Designing a nanobody against a Vibrio MerR family regulator

Target sequence: MFQIGELAKRCGVSTDTLRFYEKNALISPAGRSDSGYRLYDEENQKQVSFILKAKELGLSLEEIKELLDDSAAR

Starting nanobody sequence: QVQLVESGGGLVQAGGSLRLSCAASGFTDSIFFMAWYRQAPGKEREWVAAISSGKSITKYADSVKGRFTISRDNAKNTVYLQMNSLKPEDTAVYYCYVLTFDSYWGQGTQVTVSA

Predicted starting complex, target first:
């Protein structure tokens, strides 16, 4: 697991972008450190990569959220 | 083993129609959506059309709106591109694309539209 800065580096995006995705419930932290910092994992990295690809294809954030919610329900 | 098998390409005169098919198999993750891209000689690959697994979302590039229709048969896990009113500028290799959390590309099928 890793903090938001490492997730941003792995995905090629800013931490502000990741905070925006989290605010919009597109991603959620995988856990927290003993100090209470948000921790992320490889599944979070895959979710961010998916969001970026879906945006490239012209999907809105609402459409992207629907796709992610449908995947989670299955 | 993931496989994407495109078919339906060929040579057609301008104004004609073709229907492309892409059969997807071997996926262990949920497919979020399937799409078609194309690449003409000397040009960059460009997006053409996409459809979500639930069929609620369809998207088209402006250059093909009203002429191309994307559809999907979930039972066969196959995506189709009905291409009507074809123009010489539609000549390209057409690639099937599947998005799970990862991207998957087909080998491509040639479409050639003669004047």

The target was a MerR family transcriptional regulator from Vibrio, or possibly one domain of it. The site was mostly helical, with some loop residues. It included the target's hydrophobic Phe50, Ala54, Leu57, Leu59, Leu67 and Leu68, along with charged residues such as Glu43, Lys46, Lys53, Glu63, Asp70 and Arg74. All structures and outcomes here were computed from predicted interfaces, not measured.

The first design carried S30A, F32H and F33M in CDR1 and ranked far higher than the starting nanobody, which could not be placed reliably on the target. The binder's Met33 now lay against the target's Leu57, Leu59 and Leu67, a natural setting for a flexible nonpolar chain. Its His32 met the target's Phe50 and Ser71, while Ala30 had no consistent partner. The mutations could not be credited separately, and all three were carried forward.

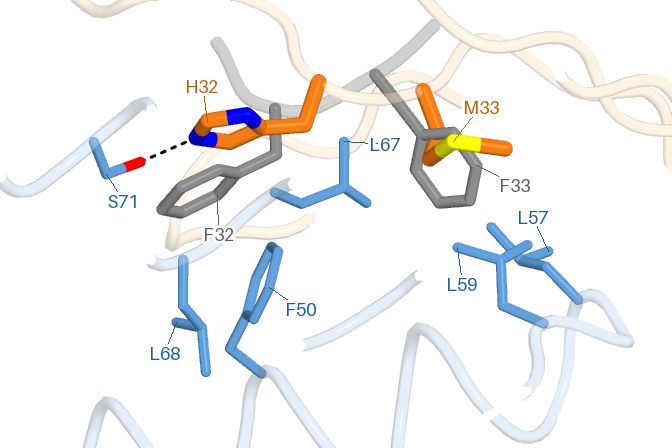
F32H and F33M near target Phe50, Leu57, Leu59 and Leu67, with old side chains gray, new ones orange and target residues blue. In every panel, a dashed line is a polar contact in that particular model; the text counts only contacts that most of the models share.

With L99K, F101W and S103R in CDR3, the design ranked far lower than the best design so far and had no dependable pose. The binder's Leu99 had rested on target Phe50, Lys53 and Ala54, and its Ser103 had grazed Lys53. Two new positive charges beside that lysine, one replacing a hydrophobic contact, were a plausible cause.

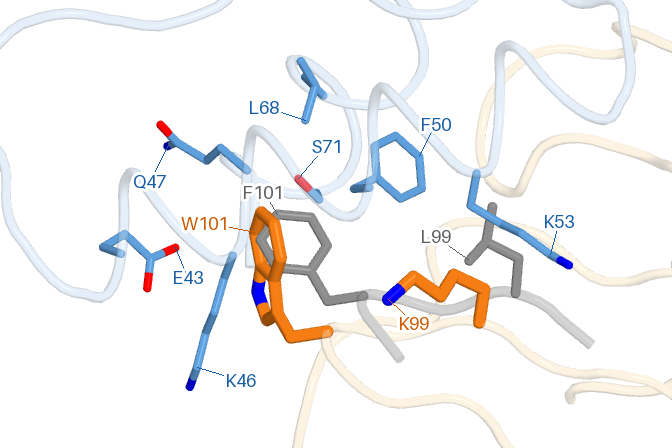
F101W and L99K beside target Lys46, Gln47, Phe50 and Lys53.

H32K, M33I and K55G were together predicted to be helpful and were kept. The binder's Ile33 retained methionine's leucine partners and added target Phe50 and Ala54, suggesting that a branched chain fitted this hydrophobic patch well. Lys32 stayed on target Phe50 but gave up Ser71, and binder position 55 made no lasting contact either way. The gain came even though the binder's Ile57 left target Leu59 and its Leu99 left target Ala54.

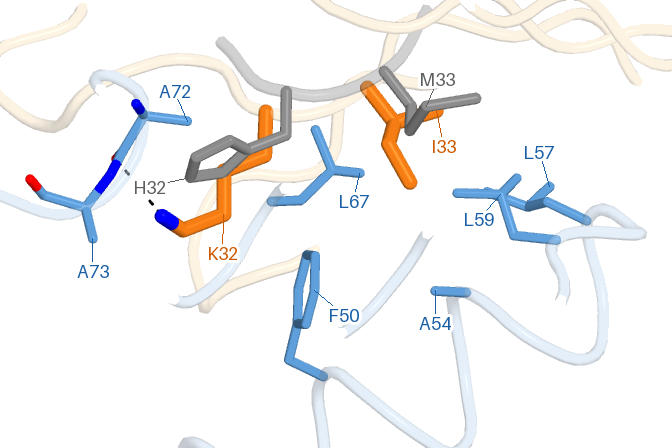
M33I and H32K with target Phe50, Ala54, Leu57, Leu59 and Leu67.

The combination of K59L, Y97P and F101I ranked far worse, leaving the nanobody's placement uncertain. The binder's Lys59 had lain along target Gly58 and Leu59 and formed a salt bridge with Glu63, which leucine cannot do. Its Tyr97 had covered target Leu57, and proline there may also have distorted the strand leading into CDR3.

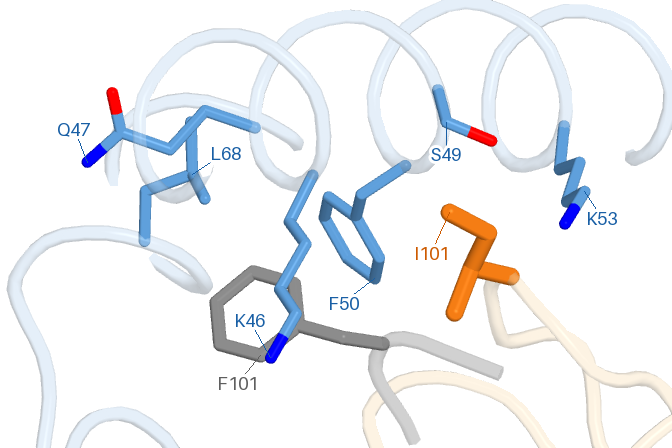
F101I laid onto the earlier design's pose, near target Lys46, Gln47, Phe50 and Leu68.

S52D, I57E and L99M were predicted to be very harmful as a set. The binder's Ile57 had touched target Glu63, so Glu57 put two negative charges side by side, probably at a cost. Asp52 lost serine's slight contact with target Leu67. Met99 kept the same target partners as leucine, Phe50 and Lys53, making repulsion the more visible explanation.

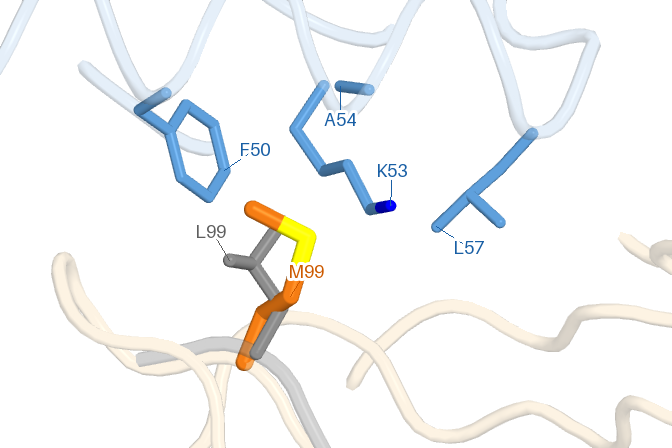
L99M among target Phe50, Lys53, Ala54 and Leu57.

A design with A30R, G54D and S103D ranked about level with the best design so far and was not adopted. The binder's Asp103 formed a salt bridge with target Lys53, and its Asp54 brushed target Arg74. However, the new Arg30 brought a positive charge close to that same arginine. The favorable and unfavorable pairings may have cancelled.

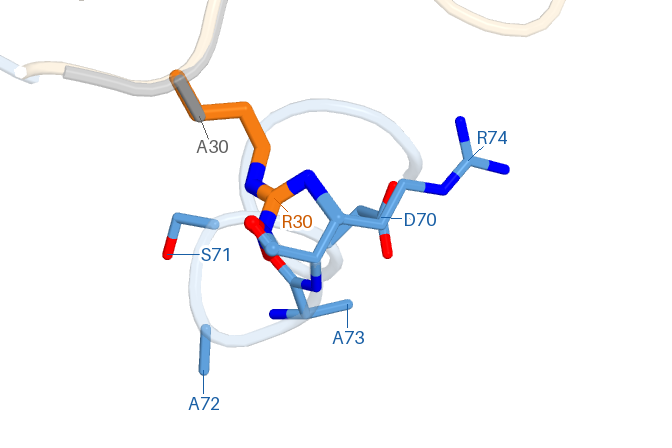
A30R beside the target stretch from Asp70 to Arg74.

After K32E, A35P and S103A, the design ranked much lower. Glu32 lost the contact with target Phe50 that lysine, with its longer hydrocarbon stem, had made. The binder's Pro35 pressed on target Leu57, but its Tyr97 came away from that residue. Proline lacks the backbone hydrogen used to pair strands, so it may have disturbed the surface supporting these contacts.

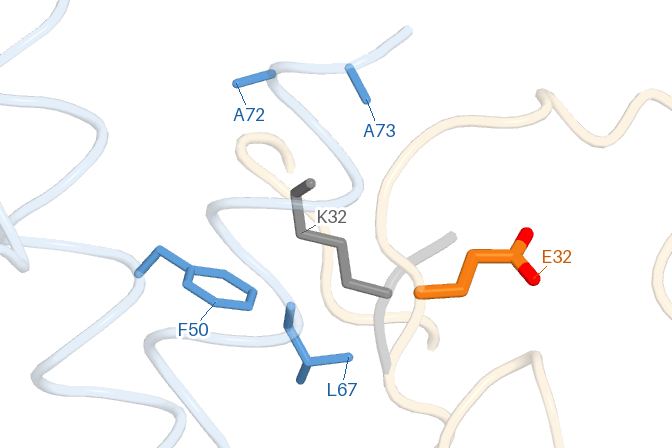
K32E with target Phe50, Leu67, Ala72 and Ala73.

I31Y, I57K and K59R ranked far worse, and no reliable complex emerged. The binder's Ile57 and Lys59 had both contacted target Glu63, so more positive charge might have seemed suitable. Crowding by the longer side chains was possible, but without a trustworthy pose the contacts could not explain the result.

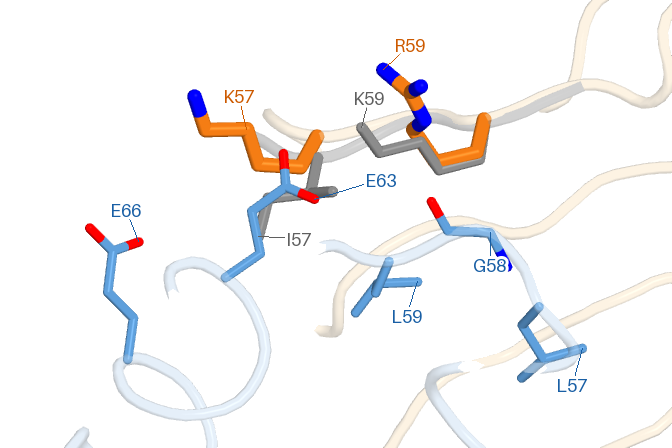
K59R and I57K laid onto the earlier design's pose, near target Leu59, Glu63 and Glu66.

The mutations A30V, Y97D and F101W were jointly predicted to be strongly harmful. Asp97 lost tyrosine's contact with target Leu57, as might be expected of a short, charged residue facing a leucine. Trp101 kept target Lys46, Gln47 and Phe50 but lost Leu68 despite its larger ring, and the binder's Ile33 slipped off target Ala54. Reduced hydrophobic packing was the likely problem.

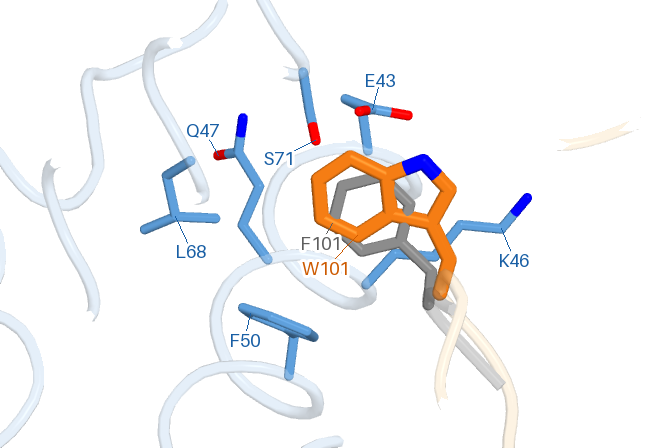
F101W near target Lys46, Gln47, Phe50 and Leu68.

Combining S53R, K59F and T100I gave a design that ranked far lower and had no settled position on the target. Of the binder residues replaced, only Lys59 had made substantial contact. Phenylalanine could not reproduce its salt bridge to target Glu63, although the earlier arginine design hinted that charge alone might not suffice here.

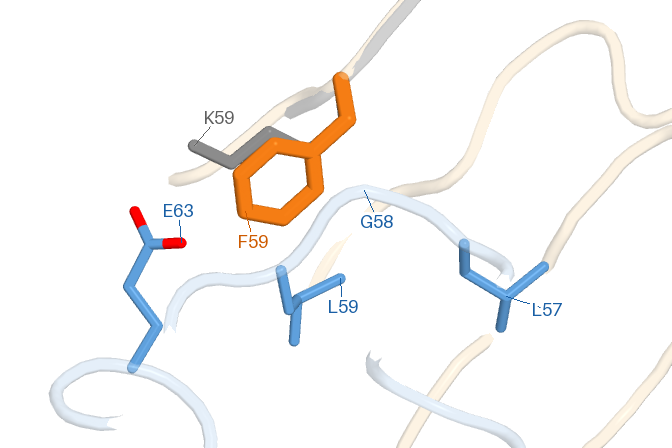
K59F laid onto the earlier design's pose, beside target Leu57, Gly58, Leu59 and Glu63.

With M34T, F101L and S103A, the design ranked higher and became the best design so far. Leu101 held target Lys46 and Phe50 while releasing Gln47 and Leu68, and Ala103 settled against target Lys53. Thr34 had no stable target contact. Elsewhere, the binder's Asp102 gained a salt bridge to target Lys46, and its Ala35 closed on target Leu57. Smaller side chains may have let their neighbors seat better, though no single mutation was isolated.

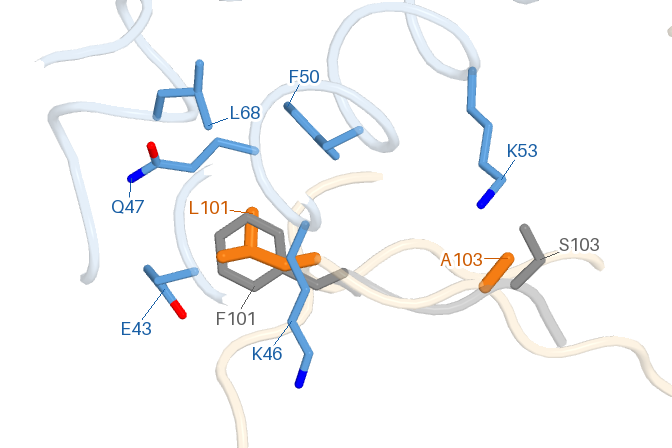
F101L and S103A with target Lys46, Gln47, Phe50 and Lys53.

S52G, L101R and A103Y ranked far worse than this new best. Arg101 formed a salt bridge with target Glu43 but abandoned Lys46 and Phe50. Tyr103 remained on target Lys53, and Gly52 lost a light touch on target Leu67. The binder's Ile57 and Leu99 actually gained contacts, so the explanation was incomplete, but the new salt bridge seemed a poor exchange for leucine's packing.

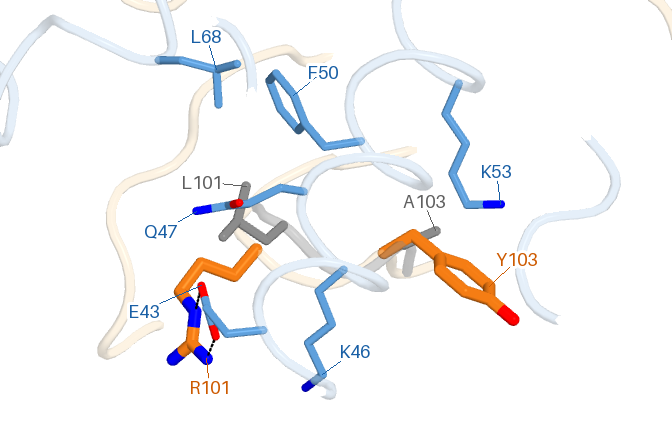
L101R and A103Y near target Glu43, Lys46, Phe50 and Lys53.

Together, I31K, G54Y and T100I were predicted to be very harmful. Lys31 gained a salt bridge with target Asp70, while Tyr54 found no regular partner. The binder's Lys32 lost both its contact with target Phe50 and a hydrogen bond to the backbone of Leu67, and its Tyr97 left target Leu57. Those central losses apparently outweighed the charge pair at the edge.

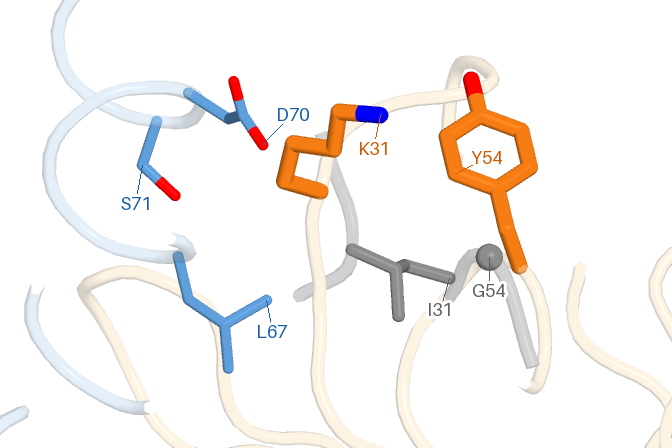
I31K and G54Y, with the old binder laid onto the new pose, near target Leu67, Asp70 and Ser71.

The design bearing K32W, I33V and D102F ranked much lower. Trp32 spread across target Phe50, Leu68 and Ser71 but lacked lysine's backbone hydrogen bond. Val33, just one carbon smaller than isoleucine, retained only Leu57 of the target's hydrophobic patch. Phe102 lost the salt bridge to target Lys46, and the binder's neighboring Leu101 and Ala103 also shed contacts. Any of these losses could have contributed.

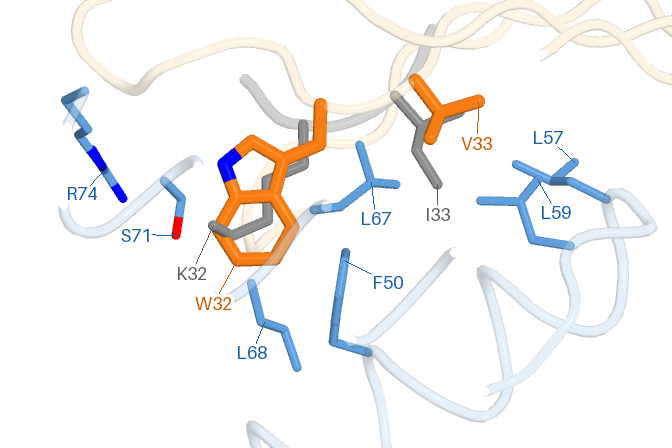
K32W and I33V among target Phe50, Leu57, Leu67, Leu68 and Ser71.

S53Q, G54W and L101H ranked far worse. Trp54 lay against target Arg74, but the more polar His101 lost target Phe50 and kept only Lys46. Next to it, the binder's Asp102 no longer formed its salt bridge to that lysine. The added loop contact evidently could not make up for the disruption in CDR3.

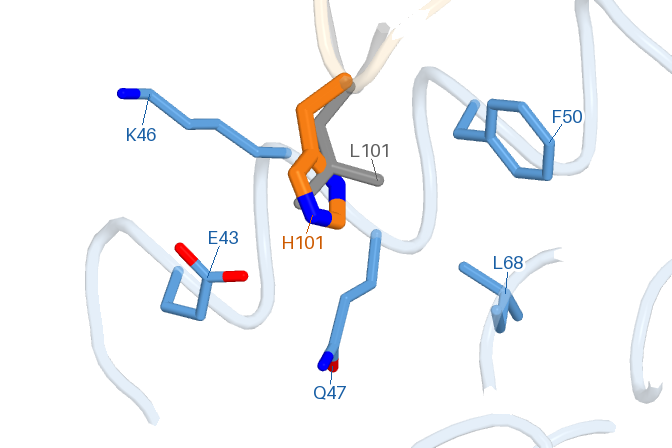
L101H beside target Glu43, Lys46, Gln47 and Phe50.

A30R, G54S and S56D were predicted to be harmless, with about the same rank, and were not kept. This time the binder's Arg30 formed a salt bridge with target Asp70. Ser54 lost glycine's faint contacts with target Ala73 and Arg74, and Asp56 had no stable partner. An exposed charge pair competes with water, which may explain the lack of gain.

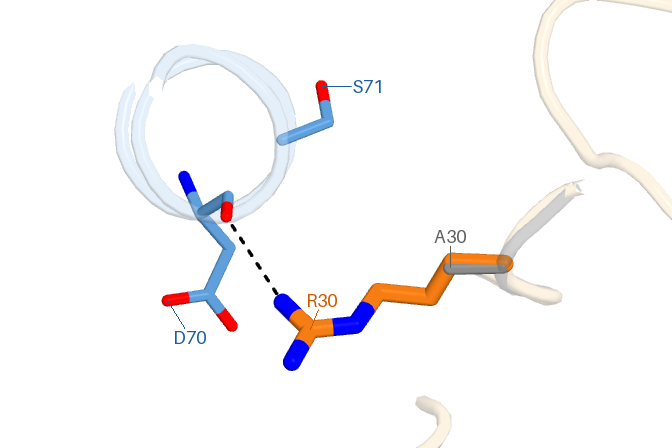
A30R with target Asp70 and Ser71.

With S53A, Y97L and L99I, the design ranked lower. Leu97 lost tyrosine's contact with target Leu57 and only grazed Lys53, whereas Ile99 retained target Phe50 and Lys53. The binder's Tyr37 gained a hydrogen bond to target Glu56, but its Ile33 lost target Ala54 and Leu59, and its Ala103 left Lys53. Tyrosine's reach may have mattered more than simply having a nonpolar residue at position 97.

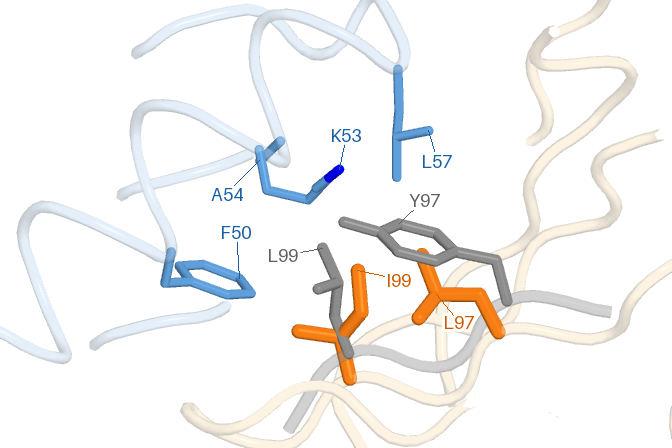
L99I and Y97L near target Phe50, Lys53, Ala54 and Leu57.

S52N, I57W and L99V ranked far lower, with no convincing placement on the target. Tryptophan may have been too bulky where the binder's Ile57 had met target Glu63, or valine too short to replace Leu99 against target Phe50 and Lys53. Neither idea could be checked against contacts.

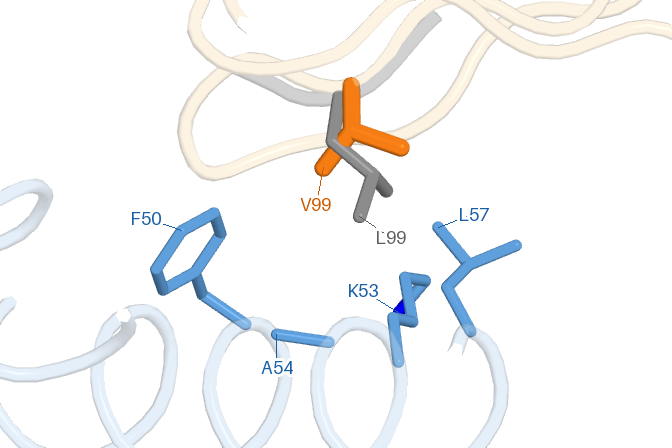
L99V beside target Phe50, Lys53, Ala54 and Leu57.

The best design overall ranked far higher than the start and had a confidently predicted interface. It carried S30A, F32K, F33I, M34T, K55G, F101L and S103A.

Final nanobody sequence: QVQLVESGGGLVQAGGSLRLSCAASGFTDAIKITAWYRQAPGKEREWVAAISSGGSITKYADSVKGRFTISRDNAKNTVYLQMNSLKPEDTAVYYCYVLTLDAYWGQGTQVTVSA

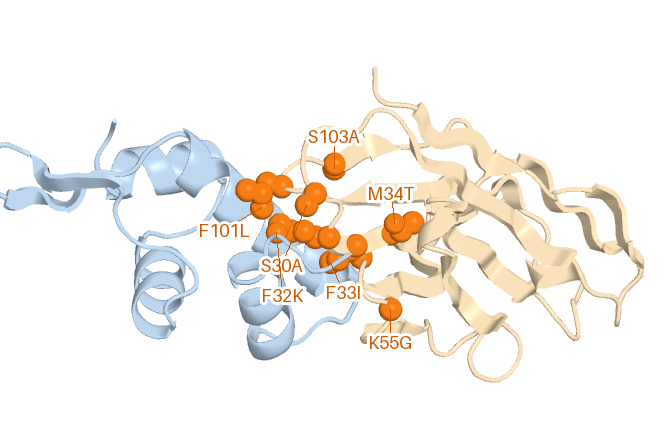
The whole final complex, with the target pale blue, the binder pale orange and side chains that differ from the start as orange spheres.

The predictions favored a binder that covered the target's hydrophobic patch with closely fitted side chains. The binder's Ile33 spanned target Phe50, Ala54, Leu57, Leu59 and Leu67, while its Ala35, Tyr37, Trp47, Ala50 and Tyr97 surrounded target Leu57. In CDR3, the favored arrangement had leucines at 99 and 101 against target Phe50 and a small residue at 103 beside target Lys53. Polar contacts framed this core: binder Lys32 to the backbone of target Leu67, binder Lys59 to target Glu63, and binder Asp102 to target Lys46.

The predictions disfavored designs that put proline in the binder's strands, an acid at binder position 57, or bulkier or more polar residues at 101. They also disfavored those that shortened its Ile33 or replaced its Lys32, Lys59, Tyr97 or Leu99. Because mutations always came in groups, these preferences remained inferences, but new salt bridges never improved a design that gave up packing on target Phe50 or Leu57.